Target, a bacterial cupin: MDTTTVVPAVPSVPSVAFLADAATADLPPASPKPTSTTGQQETTRTLWQSPDGLAEVGVWECDPGHFTATRDGYDEFCQVLAGSATIRTEGGEAVELRPGSTLAMPAGWRGTWEVHETLRKVYVLRTHKAGA

Starting binder, a nanobody (VHH): EVQLVESGGGLVQPGGSLRLSCTASGMISRIRLMGWYRQAPGNQRELAATIYRGGSTIYADSVKGRFTISRDKNTVYLQMNSLKPEDTAVYYCHLDAFSGSPDTVHYWGQGTQVTVSS

A model of the two together, with the target as the first chain:
Amino acid sequence: MDTTTVVPAVPSVPSVAFLADAATADLPPASPKPTSTTGQQETTRTLWQSPDGLAEVGVWECDPGHFTATRDGYDEFCQVLAGSATIRTEGGEAVELRPGSTLAMPAGWRGTWEVHETLRKVYVLRTHKAGA
Amino acid sequence: EVQLVESGGGLVQPGGSLRLSCTASGMISRIRLMGWYRQAPGNQRELAATIYRGGSTIYADSVKGRFTISRDKNTVYLQMNSLKPEDTAVYYCHLDAFSGSPDTVHYWGQGTQVTVSS
């Protein structure tokens, strides 16, 4: 009979997570955005989550209006696909967003968003383990 | 809408053990982490332990080696061993979820008292 030697598992080759056109992809039904001060609706479609749960890629969309935001313990990298907005760092300057705009909001960032036209972006989140 | 229900607190002698549990109820999508904070009389609320959705954990230095955090779906546990009088505090369950991609939403429990005294 064959040997009883334990063969180390060969790592499977992971599949590509794929979305052909994030700008036009269907997103889940929108729901109220908890941090909105103006009653905005938002929706997110997650494309991929890393196995350790520390990274995520997806597409997000939000109605015009105002909300506050933080990045407690994670970075966000994103590119705007459609719409327009102004973001303002707490105690800092405003930045105007339009299609093609690319952002990095590092962990600890706080600020406000004013969405002028329905805003859609592709994003990557990277969670830092606390205690650094 | 979202509620965190804690249990497991109580009075215990030094060197004893307690296990806290906290279950999140309601519609919660995209949980990022769950954890436990504690607040002793006269002090600010401080982190005790956190577990991320992928299983990674962080502990305050004061509890490392004595406390173990674990999670099963919407329930988080804190196993507290070798308890000391300085562990006496109200322990608050904490849950952090993504609200879309630009921000997080924090939920807090009402707290459960842990008292370590002889």

Residues are numbered sequentially along each chain, not by an antibody scheme. All structures and binding outcomes here were predicted computationally, not measured.

All three of the nanobody's binding loops (CDRs) met the site. In CDR1, Arg30 formed a salt bridge with target Glu56. CDR2 lay against target Leu54 and the C-terminal stretch from Thr127 to Ala130. CDR3 covered target Trp60, Tyr74 and Leu125, and made polar contacts with target Lys33 and Asp72.

## Variant 1: position 102

The CDR3 substitution p.Pro102Arg ranked lower than the starting design and was discarded. Proline had rested against target Trp60, whereas the arginine variant could not be placed reliably. A compact, rigid ring may suit this aromatic surface better than a long, charged chain.

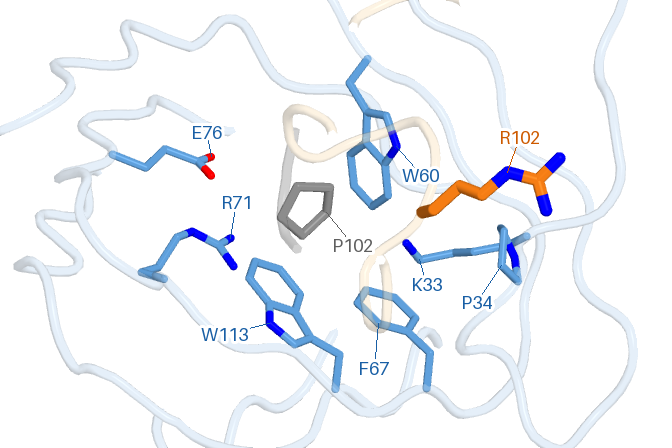
The site of p.Pro102Arg, with the variant laid onto the earlier pose, shows the old side chain in gray, the new in orange and target residues, including Trp60 and Glu76, in blue. Dashes in these pictures mark polar contacts in a single prediction; a bond that most other predictions lack is treated as absent in the text.

## Variant 2: position 56

In CDR2, p.Ser56Val left predicted binding about the same. Valine kept serine's contact with target Lys129 and also reached Asp52, but a nonpolar group probably gains little between charged residues. Serine stayed.

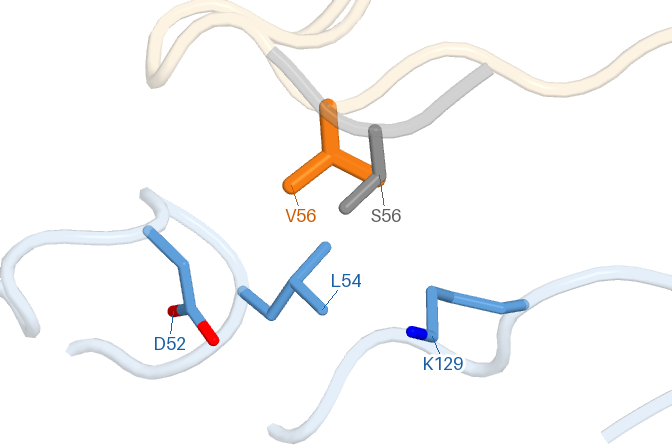
Binder p.Ser56Val is shown with target Asp52, Leu54 and Lys129.

## Variant 3: position 106

The CDR3 variant p.His106Lys ranked level with the starting design and was not kept. A salt bridge to target Asp72 replaced histidine's hydrogen bond and packing there, while binder Pro102 lost contact with target Trp60. Gains and losses may have cancelled.

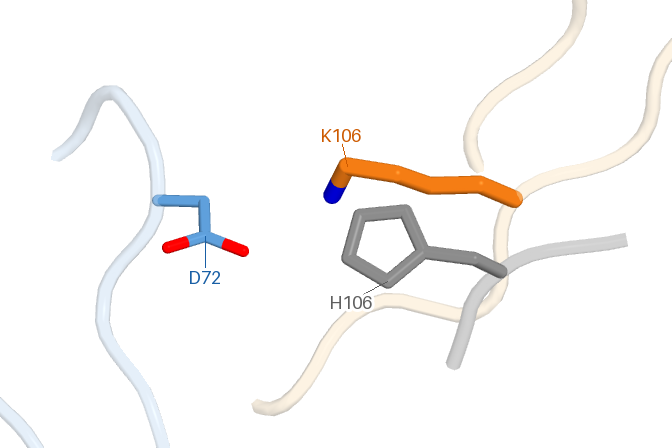
Binder p.His106Lys is shown beside target Asp72.

## Variant 4: position 58

Introducing p.Ile58Glu into CDR2 made no appreciable difference in silico. Glutamate lay against target Lys129 and Ala130, as isoleucine had, and added a hydrogen bond to the Ala130 backbone. The position apparently did not require a hydrophobic residue. The starting design remained the best design so far.

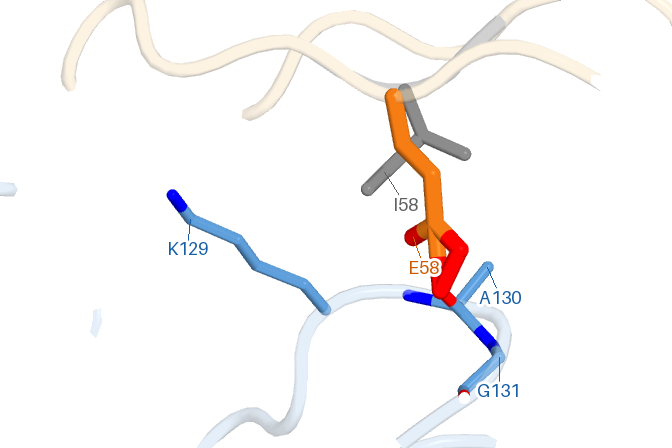
Binder p.Ile58Glu appears with target Lys129, Ala130 and Gly131.

## Variant 5: position 103

The CDR3 substitution p.Asp103Leu was predicted to impair binding and was dropped. Aspartate had formed a salt bridge with target Lys33, which leucine cannot do. Loss of that charge was a plausible cause, although the variant's binding orientation was too uncertain to inspect.

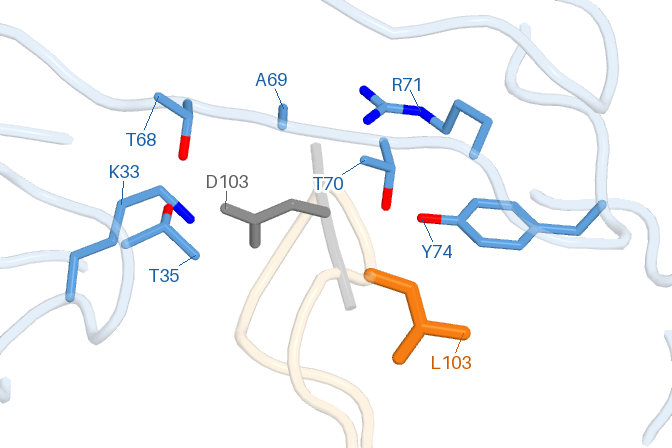
Binder p.Asp103Leu is shown with target residues including Lys33 and Arg71.

## Variant 6: positions 58 and 103

Together, p.Ile58Ser in CDR2 and p.Asp103Glu in CDR3 were predicted to boost binding greatly, giving a new best design so far. Ser58 gave up contact with target Lys129 but hydrogen-bonded to the Ala130 backbone. Glu103 exchanged the salt bridge to target Lys33 for packing against Ala69 and Thr70, with hydrogen bonds to the backbone and side chain of Thr70. Elsewhere, binder Tyr52 lost its bond to target His128, and binder Phe98 left target Tyr74.

Glutamate carries the same charge as aspartate one carbon farther out, which may have brought new partners within reach. Neither substitution was tested alone, however, so the gain belonged to the pair.

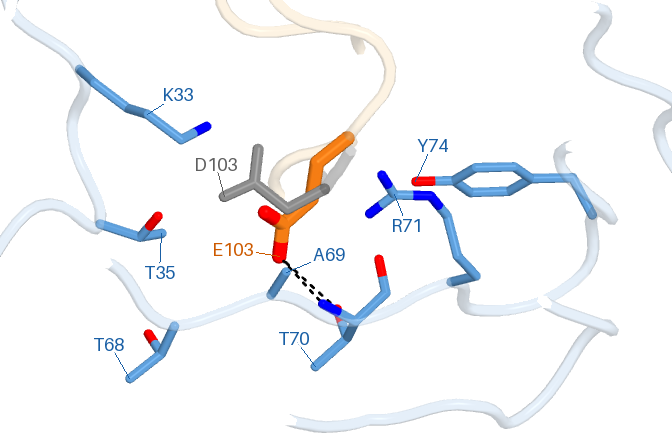
Binder p.Asp103Glu appears with target residues including Lys33, Ala69, Thr70 and Arg71.

## Variant 7: position 52

With p.Tyr52Phe in CDR2, the binder underperformed variant 6 in silico, so tyrosine stayed. Phenylalanine preserved the ring's contacts with target Leu54, Thr127 and Lys129 but lost the hydrogen bond to the Ala130 backbone. The missing hydroxyl seemingly outweighed new bonds from binder Ser101 to target Lys33 and Glu42.

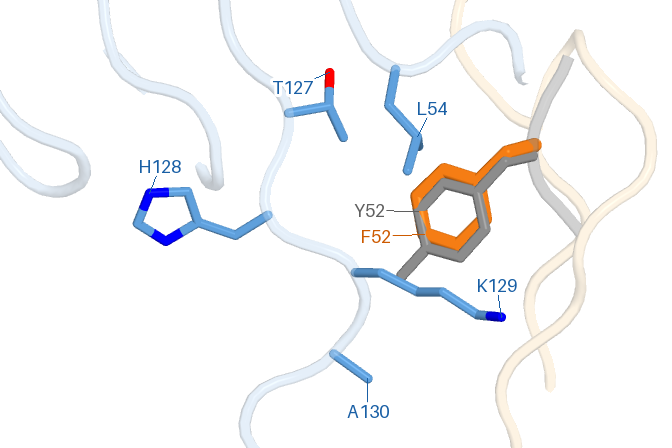
Binder p.Tyr52Phe is shown with target Leu54 and Thr127 through Ala130.

## Variant 8: position 53

The neighbouring substitution p.Arg53Thr was predicted to diminish binding and was set aside. Arginine had hydrogen-bonded to target Gln49 and lain against Gln49 and Gly53, while threonine only grazed Gln49. It was probably too short, and a new salt bridge from binder Glu103 to target Arg71 did not compensate.

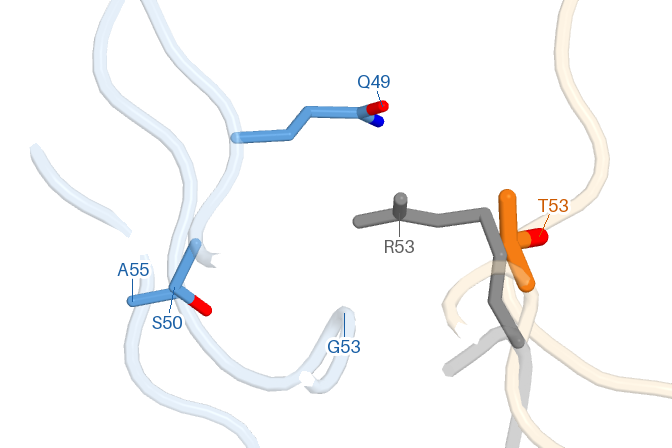
Binder p.Arg53Thr appears with target Gln49, Ser50, Gly53 and Ala55.

## Variant 9: positions 29, 52, 100 and 105

Combining p.Ser29Ile in CDR1, p.Tyr52Phe in CDR2, and p.Gly100His and p.Val105Ile in CDR3 gave a variant that ranked higher than variant 6. All four were carried forward.

His100 kept glycine's backbone hydrogen bond to target Thr44, and its ring touched Glu42 and hydrogen-bonded to Ser31. Ile105 restored a nonpolar contact with target Pro34 that valine no longer held steadily. Phe52 again lost the bond to target Ala130 but now reached Ala132, while binder residue 29 made no lasting contact in either form. Since p.Tyr52Phe alone had ranked lower, the benefit presumably depended on its companions, whose contributions could not be separated.

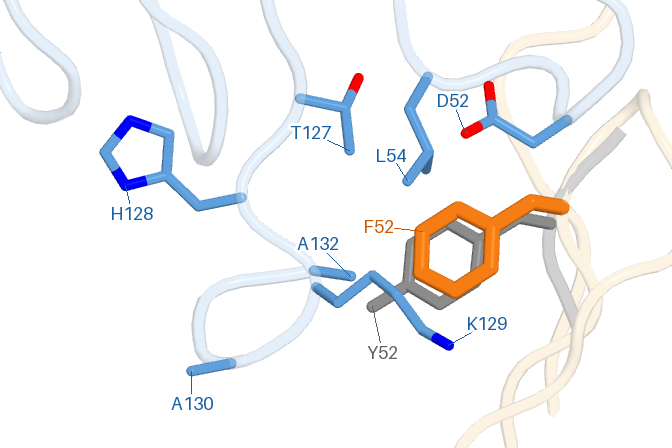
Binder p.Tyr52Phe is shown with target residues including Leu54, Thr127, Lys129 and Ala132.

## Variant 10: position 31

The CDR1 substitution p.Ile31Leu ranked about equal to variant 9 and was not adopted. Neither isomer engaged the target consistently, and hydrogen bonds elsewhere were both gained and lost.

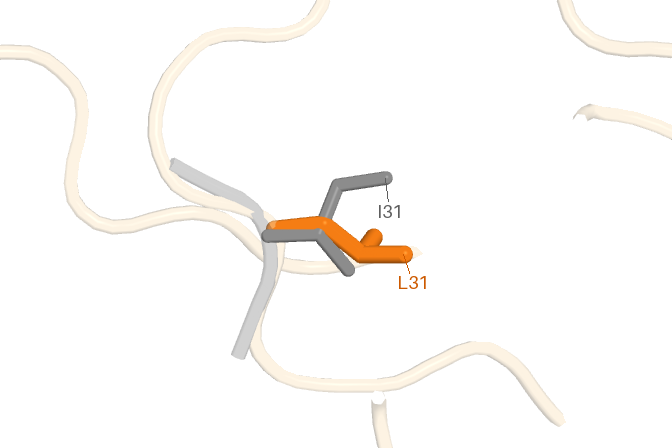
Binder p.Ile31Leu is shown with no target residue near enough to draw.

## Variant 11: positions 53, 96, 99 and 102

A variant carrying p.Arg53Ser in CDR2 with p.Asp96Asn, p.Ser99Val and p.Pro102Leu in CDR3 was predicted to bind far worse than variant 9 and was rejected. Ser53 bonded to the backbone of target Gly53 but lost Gln49. Val99 could not keep serine's hydrogen bond to target Glu42, and Asn96 lost only marginal contacts. Leu102 still touched target Trp60 and Tyr123, but no longer Glu76 or Leu125. The losses at binder positions 53 and 102 echoed earlier results, though no single cause was isolated.

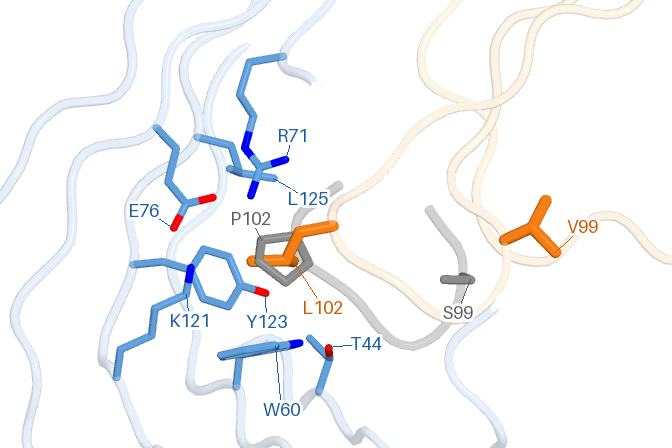
Binder p.Pro102Leu and p.Ser99Val appear with target residues including Trp60, Glu76, Tyr123 and Leu125.

## Variant 12: position 97

In CDR3, p.Ala97Ser was predicted to improve binding over variant 9, and this became the best design so far. Neither residue made persistent contact with the target. Binder Arg30 gained a hydrogen bond to target Tyr123, while binder His100 and Ser101 lost some interactions. These contacts did not explain the gain, which might have reflected a change in loop conformation.

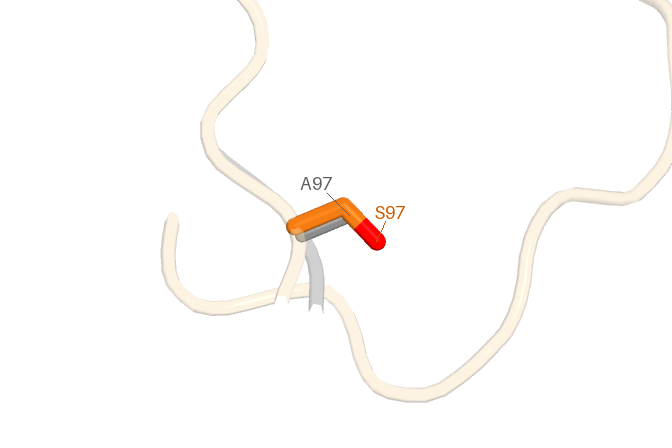
Binder p.Ala97Ser appears without target residues, none being close enough to draw.

## Variant 13: positions 53, 56, 58 and 100

The combination of p.Arg53Ser, p.Ser56Thr and p.Ser58Glu in CDR2 with p.His100Gly in CDR3 ranked far lower than variant 12 and was discarded. It removed the arginine that bonded to target Gln49 and the histidine ring that met target Ser31, whereas the two replaced serines had only brushed the target. No dependable complex emerged, so the cause remained uncertain.

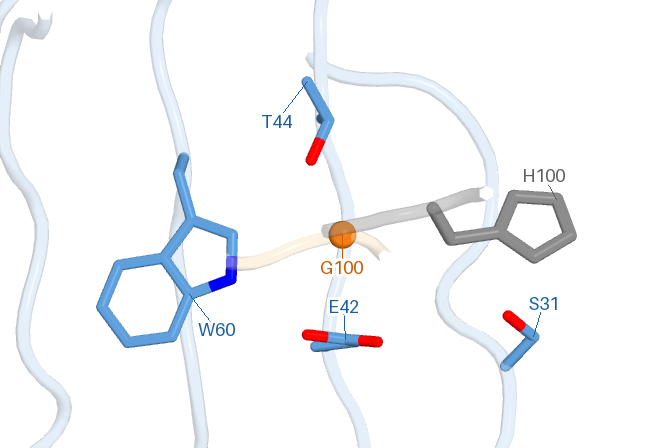
Binder p.His100Gly is shown with target Ser31, Glu42, Thr44 and Trp60.

## Variant 14: positions 52 and 100

The pair p.Phe52Trp in CDR2 and p.His100Arg in CDR3 underperformed variant 12 in silico and was not retained. Tryptophan covered much the same patch as phenylalanine, touching target Ala130 instead of Ala132. Arginine kept the backbone bond to target Thr44 but lost Ser31, and binder Arg32 lost its hydrogen bond to target Thr127. Either larger side chain could have disturbed the fit.

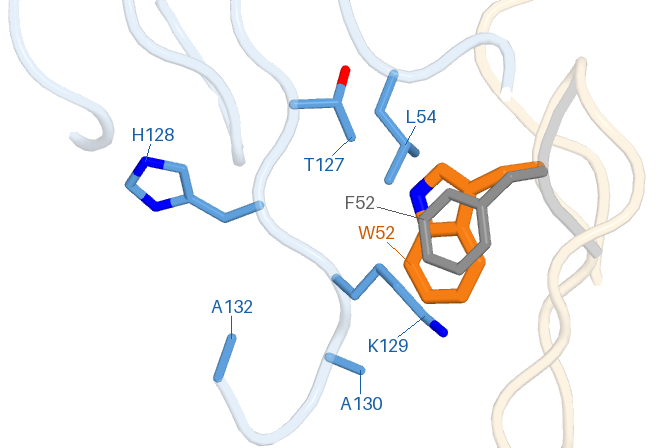
Binder p.Phe52Trp appears with target residues including Leu54, Thr127, Lys129 and Ala130.

## Variant 15: position 54

The CDR2 variant p.Gly54His was predicted to bind worse than variant 12. Glycine had only skimmed target Pro51 to Gly53. Histidine pressed against target Asp52 and Leu54 and bonded to the Asp52 backbone, yet binder Arg32 again lost target Thr127. Added bulk may have displaced the loop, illustrating that extra local contacts need not help the whole interface.

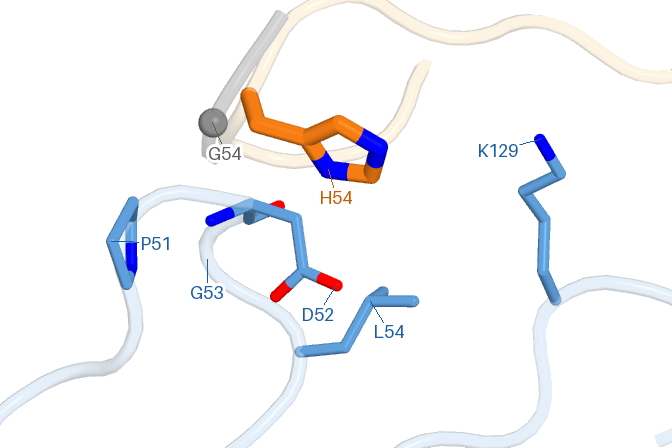
Binder p.Gly54His is shown with target Pro51 through Leu54 and Lys129.

## The resulting design

Variant 12 was the best overall, ranking far higher than the starting design, with a confidently predicted interface. It carried p.Ser29Ile, p.Tyr52Phe, p.Ile58Ser, p.Ala97Ser, p.Gly100His, p.Asp103Glu and p.Val105Ile.

Final sequence: EVQLVESGGGLVQPGGSLRLSCTASGMIIRIRLMGWYRQAPGNQRELAATIFRGGSTSYADSVKGRFTISRDKNTVYLQMNSLKPEDTAVYYCHLDSFSHSPETIHYWGQGTQVTVSS

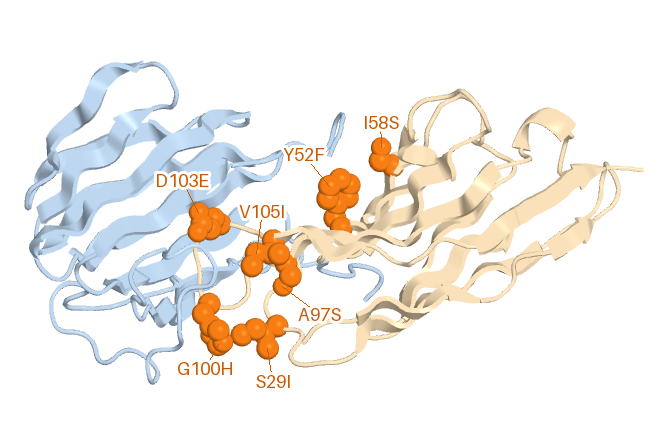
The final complex is shown with the target in pale blue, the binder in pale orange and side chains that differ from the start as orange spheres.

Against this target, the predictions favored a CDR3 combining close packing with polar anchors. Compact Pro102 sat against target Trp60, Tyr123 and Leu125, aromatic Phe98 against target Tyr74 and Leu125, and nonpolar Ile105 against target Pro34. The long, acidic Glu103 ultimately paired with target Lys33 and Arg71. Serine was preferred to alanine at binder position 97, while support for His100, Glu103 and Ile105 came only from combined substitutions.

Outside CDR3, the favored binder used Arg30 and Arg32 for polar contacts, an aromatic ring at position 52 against target Leu54, Thr127 and Lys129, and a long hydrogen-bond donor at 53 to reach target Gln49. The predictions argued against shortening binder Arg53, adding bulk at Gly54, replacing Pro102 or making position 103 nonpolar. The single substitutions tried at binder positions 31, 56, 58 and 106 offered no predicted advantage.